Editing a minibinder against the probable chemoreceptor glutamine deamidase CheD

The starting design was a 75-residue helical minibinder that met its target, CheD from Clostridia, through its first two helices.

Target: MEILTIGIAESKIARSPDKLATYGLGSCIGLVLYDPVIKIGGMVHIMLPAAPKDTRDINKFKFADTGVTELIRMMLREGAIKDRLVAKAAGGANMFSSLNSNILNIGQRNKEMCEKILRENNIVLAGEDTGGSSGRSIEFCCESSILQVRSVSPKSIKYI

Starting binder: MEEPLNFLLQALEILEYALYSNDGDGISEIKSAFRKIARKIDQFDRIVRRSRDPRLQREFREIMELKRELRRMLQ

Predicted starting complex, target first:
């Protein structure tokens, strides 16, 4: 059993009994896609909502629109079945909540874009812990399909 | 130590994204947020200078470079 760690704007695939983890989710979204029949999971750490128009040399995983789309393609390439995919997500905090600014609530925009892409692909969002103003770290178990979400202020652990 | 640096980087990336995405709307809000983040970066600088961790120092240099670029754009 290995824990595969991904950083900001990265993505990895894992199989049961392995786990996927990422840390430091402020406004970023940690999104998991999972095929429960063959127990293949994928995780991406999204930082921003939409890729810029001039996208010739972009990191697709940095942006929700391109990163979630690419994770879907990676899962299918690894043998997952699209109609079986379920998603779980955490993060999307407002890092500038004290300013009461909609422009700076990029966490909400990240969440909305992830939801849009999932909806366009008919993928159910089976669990989420998004929004608020607390930083999070997550760990996904491919064997159990459980996403552990650890929050930092206040400290808490959720299982979704 | 890496989590605080990740949050500082995310904050700067958000401000850069907001600056390019909103056609100048909300510039006052972006400047206010930048001043808060810049102050936190300056406070963290002392910790990084006392560190003997080359990876931490390299990551912080990237944060300092982005801070400098954003300050220039917000003039």
């Amino acid at each position: 059993m290995e824990i595969l760690t991904i950083g900001i704007a990265e993505s990895k695939i894992a199989r049961s009994p392995d786990k996927l983890a990422t840390y430091g989710l402020g406004s970023c979204i940690g999104l998991v896609l999972y095929d429960p029949v063959i127990k293949i999971g994928g995780m991406v750490h999204i930082m921003l909502p939409a890729a810029p128009k001039d996208t010739r040399d972009i990191n697709k995983f940095k942006f929700a629109d391109t990163g979630v789309t690419e994770l879907i393609r990676m899962m299918l390439r690894e043998g997952a079945i699209k109609d079986r995919l379920v998603a779980k997500a955490a993060g999307g905090a407002n890092m500038f909540s004290s300013l009461n600014s909609n422009i700076l609530n990029i966490g909400q925009r990240n969440k909305e874009m992830c939801e849009k892409i999932l909806r366009e692909n008919n993928i159910v969002l089976a669990g989420e812990d998004t929004g608020g103003s607390s930083g999070r770290s997550i760990e996904f178990c491919c064997e159990s399909s459980i996403l552990q979400v650890r929050s930092v202020s206040p400290k808490s652990i959720k299982y979704i | 130590m890496e989590e605080p640096l990740n949050f500082l980087l995310q904050a700067l990336e958000i401000l850069e994204y907001a600056l390019y995405s909103n056609d100048g709307d909300g510039i006052s809000e972006i400047k206010s947020a930048f001043r808060k983040i810049a102050r936190k970066i300056d406070q963290f600088d002392r910790i990084v200078r006392r560190s003997r961790d080359p990876r931490l120092q390299r990551e912080f240099r990237e944060i300092m470079e982005l801070k400098r670029e954003l300050r220039r754009m917000l003039q």

All structures and outcomes here were computed, by predicting each complex and assessing its interface, and none was measured.

On the binder's first helix, E3, F7 and Q10 gathered around target G24, with Q10 hydrogen bonding to the backbone there. Farther along, binder Y17 lay against target L48, P49 and I106. Binder I14 and L15, joined by A33 and I37 from the second helix, surrounded target F96. Each candidate was built on the running best, initially this design.

1. The first candidate was I14Y+A33G. Binder I14 had rested against target F96 and I106, and A33 against F96. Computed against the running best, the outcome was strongly negative for binding. No reliable bound arrangement emerged. Tyrosine may have crowded the space beside target F96, while glycine removed a methyl group and can loosen a helix.

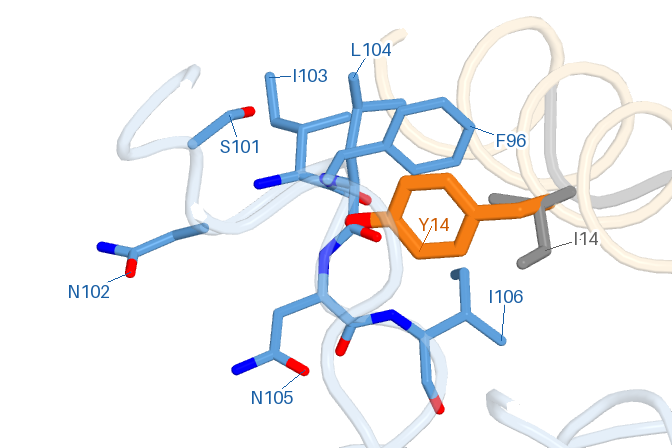
I14Y laid onto the earlier design's pose near target F96 and I106, with the old side chain gray, the new one orange and target residues blue. Only one of the repeated predictions is pictured each time, with dashes for its possible hydrogen bonds; a bond that most other predictions lack is treated as absent in the text.

2. In A18V+S32A, binder A18 had only grazed target I103 and L104, and S32 had grazed target L99. From what the model said, the pair likely enhanced binding, and it became the running best. V18 nestled against target I103, L104 and I106, while A32 stayed marginal and binder L15 lost its contact with target L104. Valine filling out a hydrophobic patch seemed the likelier cause, though alanine may also have steadied the second helix.

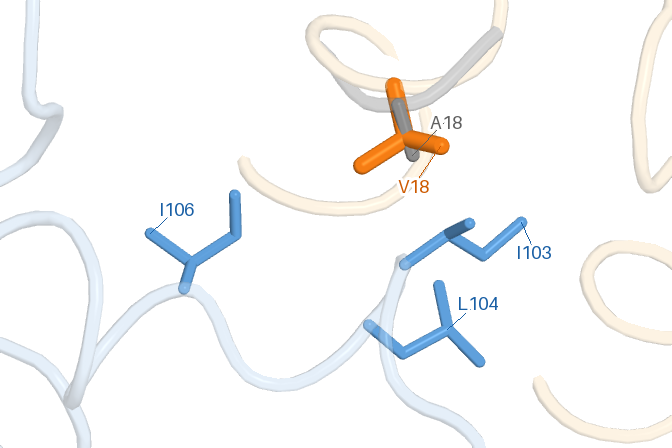
A18V beside target I103, L104 and I106.

3. Next came Y17Q+E29D. Besides its ring contacts, binder Y17 had hydrogen bonded to the backbone of target A50, while E29 had bonded to target S101 and leaned on I103. According to the prediction, this variant bound far worse than the running best. Its placement was uncertain. Glutamine lacks a broad ring to cover nonpolar surface, and the shorter aspartate may have fallen short of target S101.

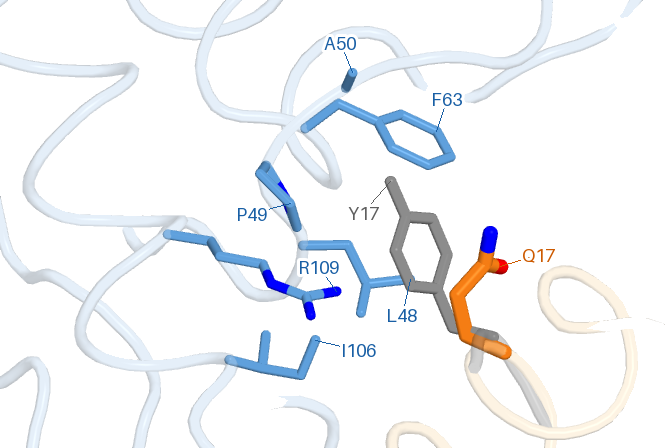
Y17Q near target L48, P49, A50 and I106.

4. L9E+G26D changed binder L9, which had touched target M47, and the binder's loop residue G26, which had skimmed target I103. Against the running best, it was predicted to lose on binding by a wide margin. The model could not settle on a complex. Both edits put negative charge near greasy side chains, and the loop may have needed glycine's flexibility.

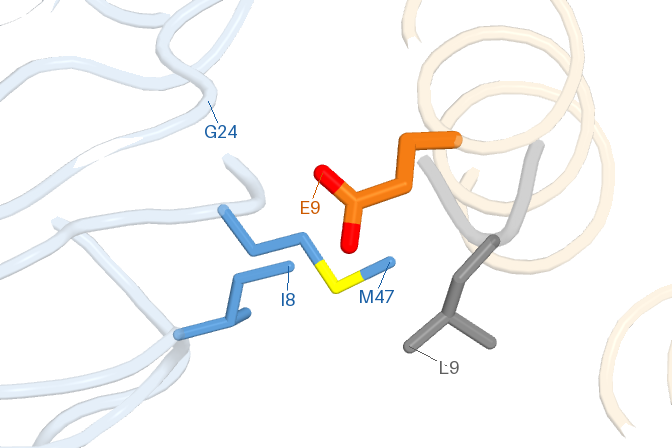
L9E near target I8, G24 and M47.

5. Consider L9H+E13H+Y17V+Y20F. Binder L9 and E13 had contacted target M47, E13 had formed a salt bridge with target K62, Y17 had covered target L48, P49 and I106, and Y20 had brushed target D54. Predicted affinity fell sharply relative to the running best, with no trustworthy pose. Losing the Y17 ring and hydroxyl was a plausible cause, but four simultaneous edits left the blame open.

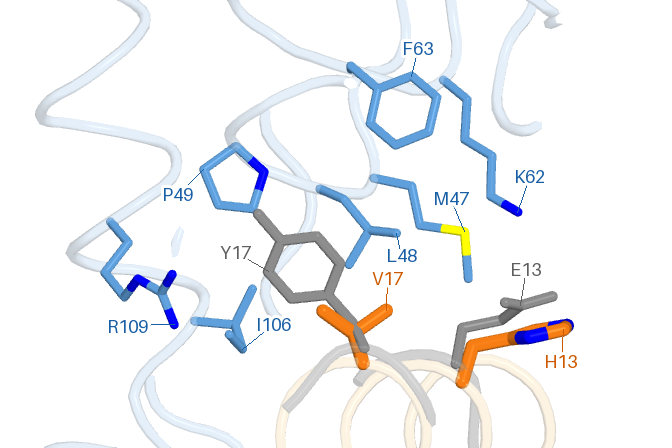
Y17V and E13H near target M47, L48, P49 and K62.

6. Y17M+A33G replaced the binder tyrosine that bonded to target A50 and the alanine facing target F96. Carrying both, the binder formed a modelled interaction much weaker than that of the running best. It had no dependable docking position. Methionine is hydrophobic but cannot supply tyrosine's flat face or hydroxyl, although A33G could have done harm too.

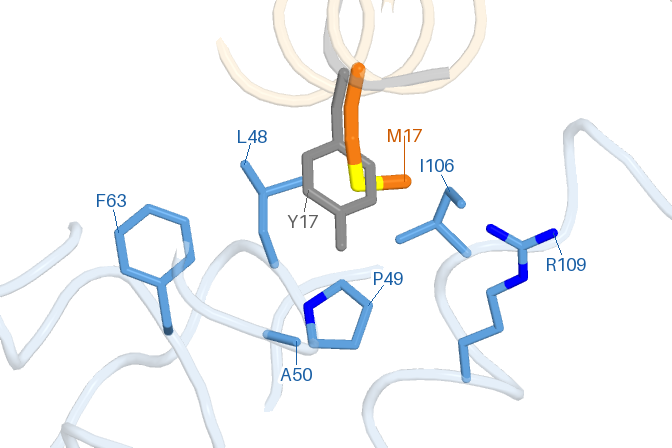
Y17M near target L48, P49, A50 and I106.

7. E29Y+A33V altered binder E29, which had met target S101 and I103, and A33, next to target F96. The computed outcome versus the running best was heavily negative for binding. Y29 lay against target S101, I103 and L104 without the hydrogen bond, and V33 reached target F96, L99 and L104. Elsewhere, binder E3, N6 and F7 lost contacts with target G24, Y23 and G135, respectively. Extra bulk on the second helix may have tilted the first helix away.

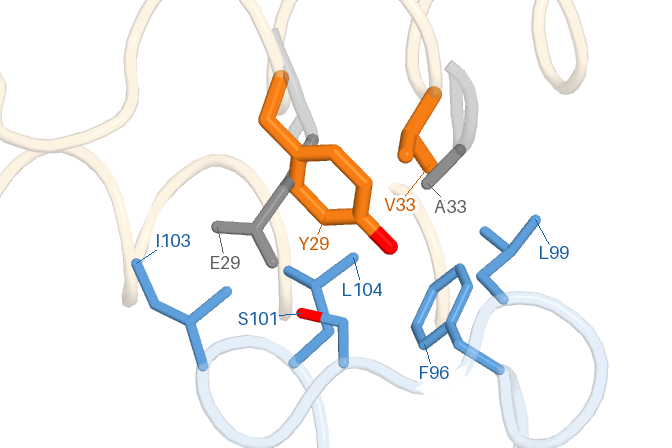
E29Y and A33V against target F96, L99, S101, I103 and L104.

8. In Y17M+Y20I, binder Y17 had sat on the target patch around P49, while Y20 had hardly reached target D54. From what the model said, the pair likely diminished binding greatly. No convincing complex appeared. Since Y20 was peripheral, suspicion fell on Y17, though it was never edited alone.

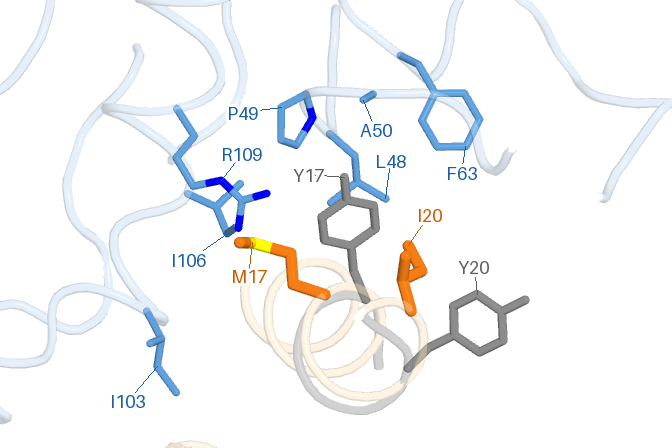
Y17M and Y20I laid onto the earlier design's pose near target L48, P49, A50 and I106.

9. Then came N6S+F7Y+A11D+I14L. Binder N6 had touched target I8 and bonded to the backbone of Y23, and F7 had covered target G24, G26, M95 and G135. Binder A11 had grazed target M95 and F96, and I14 had met F96 and I106. According to the prediction, the variant bound worse than the running best. S6 made no lasting contact, Y7 kept only target G24, D11 pressed on target F96, and L14 kept its partners. Binder Q10 and E29 gained contacts, but E3 lost its hold on target G24 and S137, and L9 left target M47. The first helix's N-terminal end had apparently loosened.

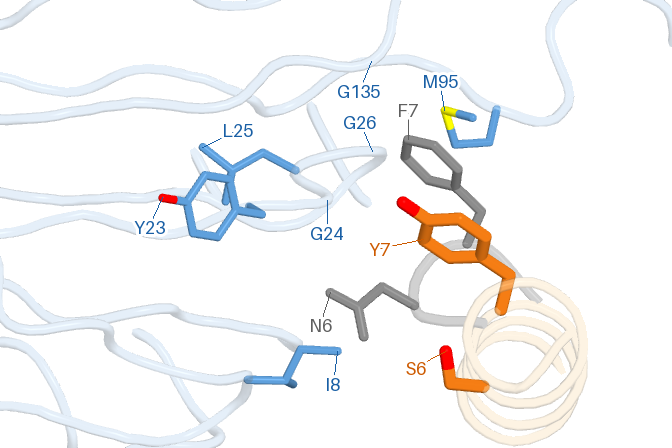
F7Y and N6S near target I8, Y23, G24 and G26.

10. E3Q+V18Y changed binder E3, which had touched target G24 and bonded to S137, and V18, set against target I103, L104 and I106. Against the running best, it likely lost heavily on predicted binding. The binder could not be placed with confidence. A site that accommodated valine may have been too tight for tyrosine, and removing E3's charge could have contributed.

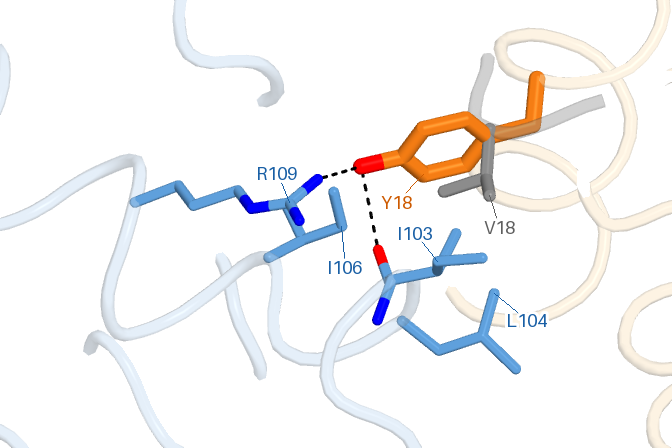
V18Y near target I103, L104, I106 and R109.

11. Consider L15V+A33R, at two binder positions that had both contacted target F96. Relative to the running best, expected affinity was greatly lowered, and the pose was unresolved. Arginine probably forced a long, charged side chain into a snug nonpolar spot, while valine has less reach than leucine and suits helices less well.

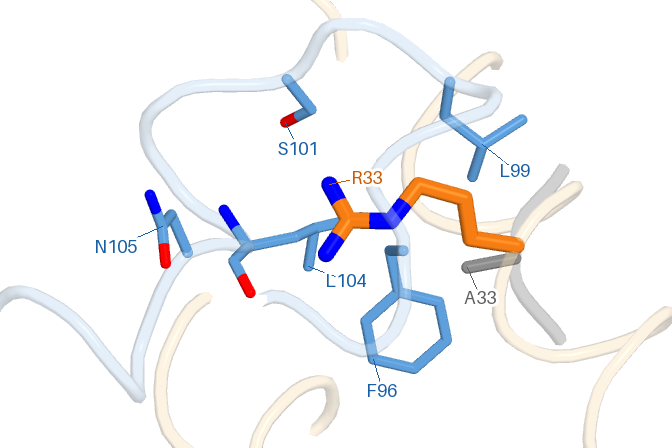
A33R laid onto the earlier design's pose near target F96, L99 and L104.

12. In E13G+I14V, binder E13 had touched target M47 and paired with K62, and I14 had lain against target F96 and I106. Carrying these edits, the binder formed a predicted interaction stronger than that of the running best, and it took over that role. V14 kept both partners. G13 only skimmed target M47 and L48, the salt bridge was gone, and binder L9 eased off target M47. The contacts did not explain the gain, though smaller side chains may have let the helix seat more comfortably.

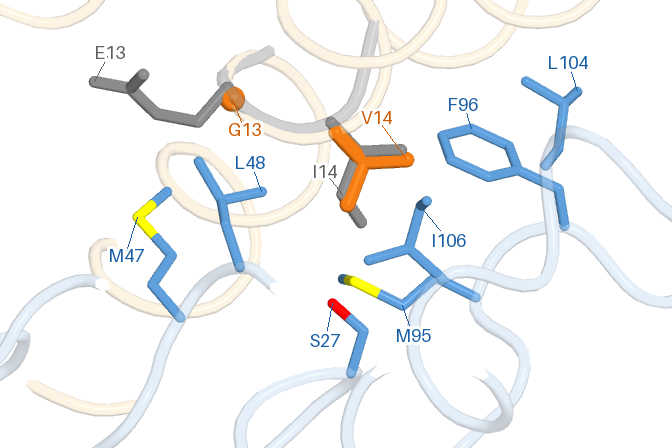
I14V and E13G near target M47, L48, F96 and I106.

13. L9V+A11K+G13F+I30E changed binder residues that had made only glancing contact: L9 with target I8 and M47, A11 with target M95 and F96, G13 with target M47 and L48, and I30 with target L104. Computed against the running best, the result was strongly negative for binding. No credible pose was found. Light contact need not mean spare room, so lysine and phenylalanine may have clashed, and glutamate may have disturbed the binder's own packing.

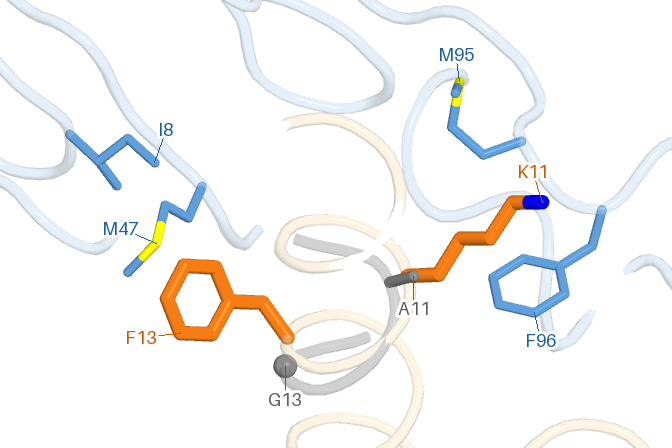
G13F and A11K near target I8, M47, M95 and F96.

14. In F7Y+R52G, binder F7 had rested on target G24, L25, G26 and G135, while R52, in a loop, had no persistent target contact. From what the model said, the pair likely diminished binding. Y7 traded target L25 for M95, and G52 stayed off the interface. The added hydroxyl may have fitted poorly on this glycine-rich surface, consistent with candidate 9, but a more flexible binder loop could also have been responsible.

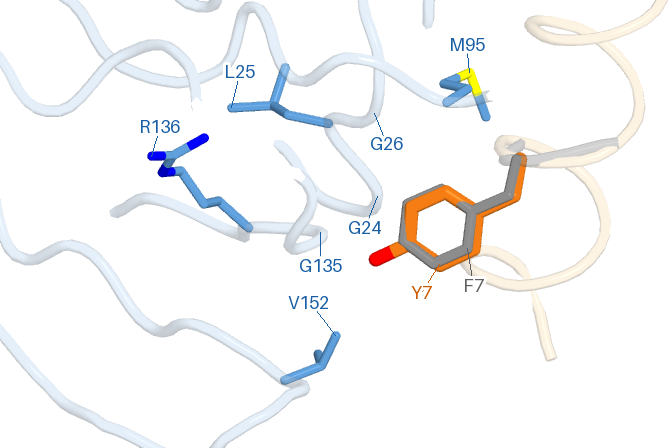
F7Y among target G24, L25, G26, M95 and G135.

15. Next was Q10L+N22S. Binder Q10 had hydrogen bonded to the backbone of target G24, G26, S27 and C28, while N22 had brushed target I103. According to the prediction, this variant bound much worse than the running best. L10 touched target C28, M47 and M95 but made none of those bonds, and S22 had no stable contact. Binder E3 also lost target Y23, G24 and S137, although F7 and E29 gained contacts. Leucine probably left the target's backbone polar groups covered without a partner.

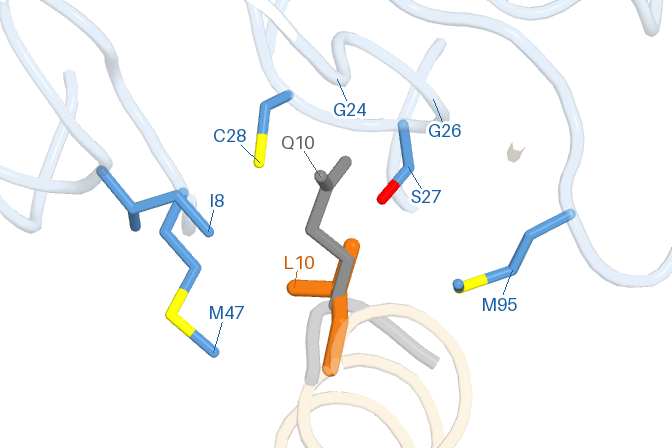
Q10L near target G24, G26, S27, C28, M47 and M95.

16. In L9H+S21E+K36L+E59R, binder L9 had grazed target I8 and M47, K36 had lain against target L99, and S21 and E59 had made no lasting contact. Against the running best, the set likely won on predicted binding and was carried forward. H9 settled against target I8, E21 formed a salt bridge with target R109, L36 stayed on target L99, and R59 just reached target I8. The new charge pair and a nonpolar partner for L99 were plausible contributors, though neither was isolated.

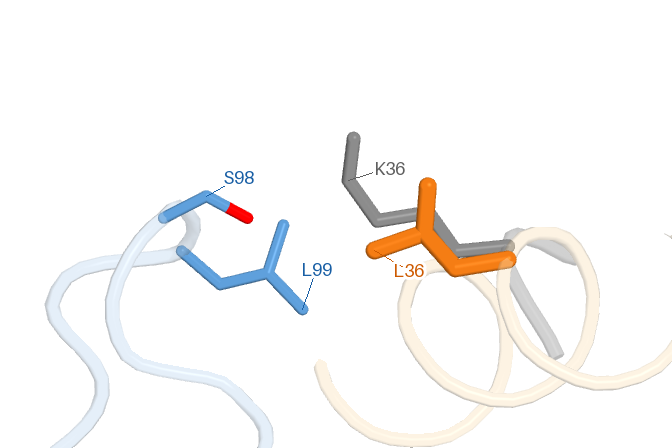
K36L beside target S98 and L99.

Candidate 16 was the overall best, combining L9H+E13G+I14V+A18V+S21E+S32A+K36L+E59R. Its interface was modelled with confidence, and its predicted binding was far better than the starting design's.

Final binder: MEEPLNFLHQALGVLEYVLYENDGDGISEIKAAFRLIARKIDQFDRIVRRSRDPRLQRRFREIMELKRELRRMLQ

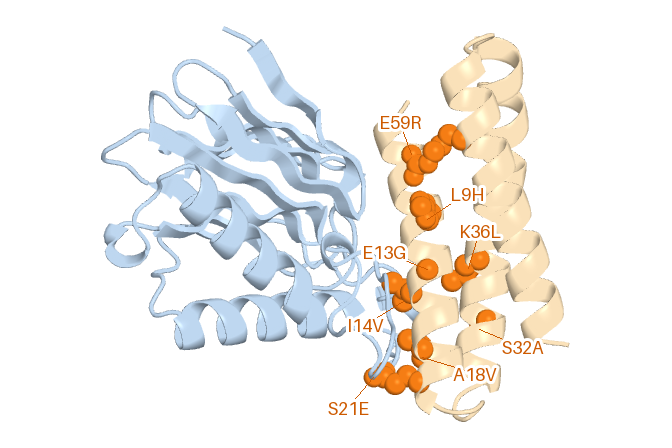
The final complex, with the target pale blue, the binder pale orange and side chains that differ from the start as orange spheres.

Since edits always came in groups, the lessons for individual positions remained inferences. The predictions favored keeping binder Q10 to hydrogen bond with the target backbone from G24 to C28, F7 to cover the neighboring glycines, and E3 to meet target S137 and, in the final model, R150. They also favored Y17, with its ring on target L48, P49 and I106 and its hydrogen bond to A50.

Around target F96 and I103 to I106, the predictions favored modest nonpolar side chains: binder V14, L15, V18, A33 and I37. Small residues suited binder positions 11 and 13. At the edges, the best design offered E21 to target R109, E29 to target S101 and L36 to target L99. The changes to avoid, by these predictions, were replacing Q10 or Y17, putting tyrosine at 7, 14 or 18, adding bulk or charge at 11, and moving position 33 away from alanine.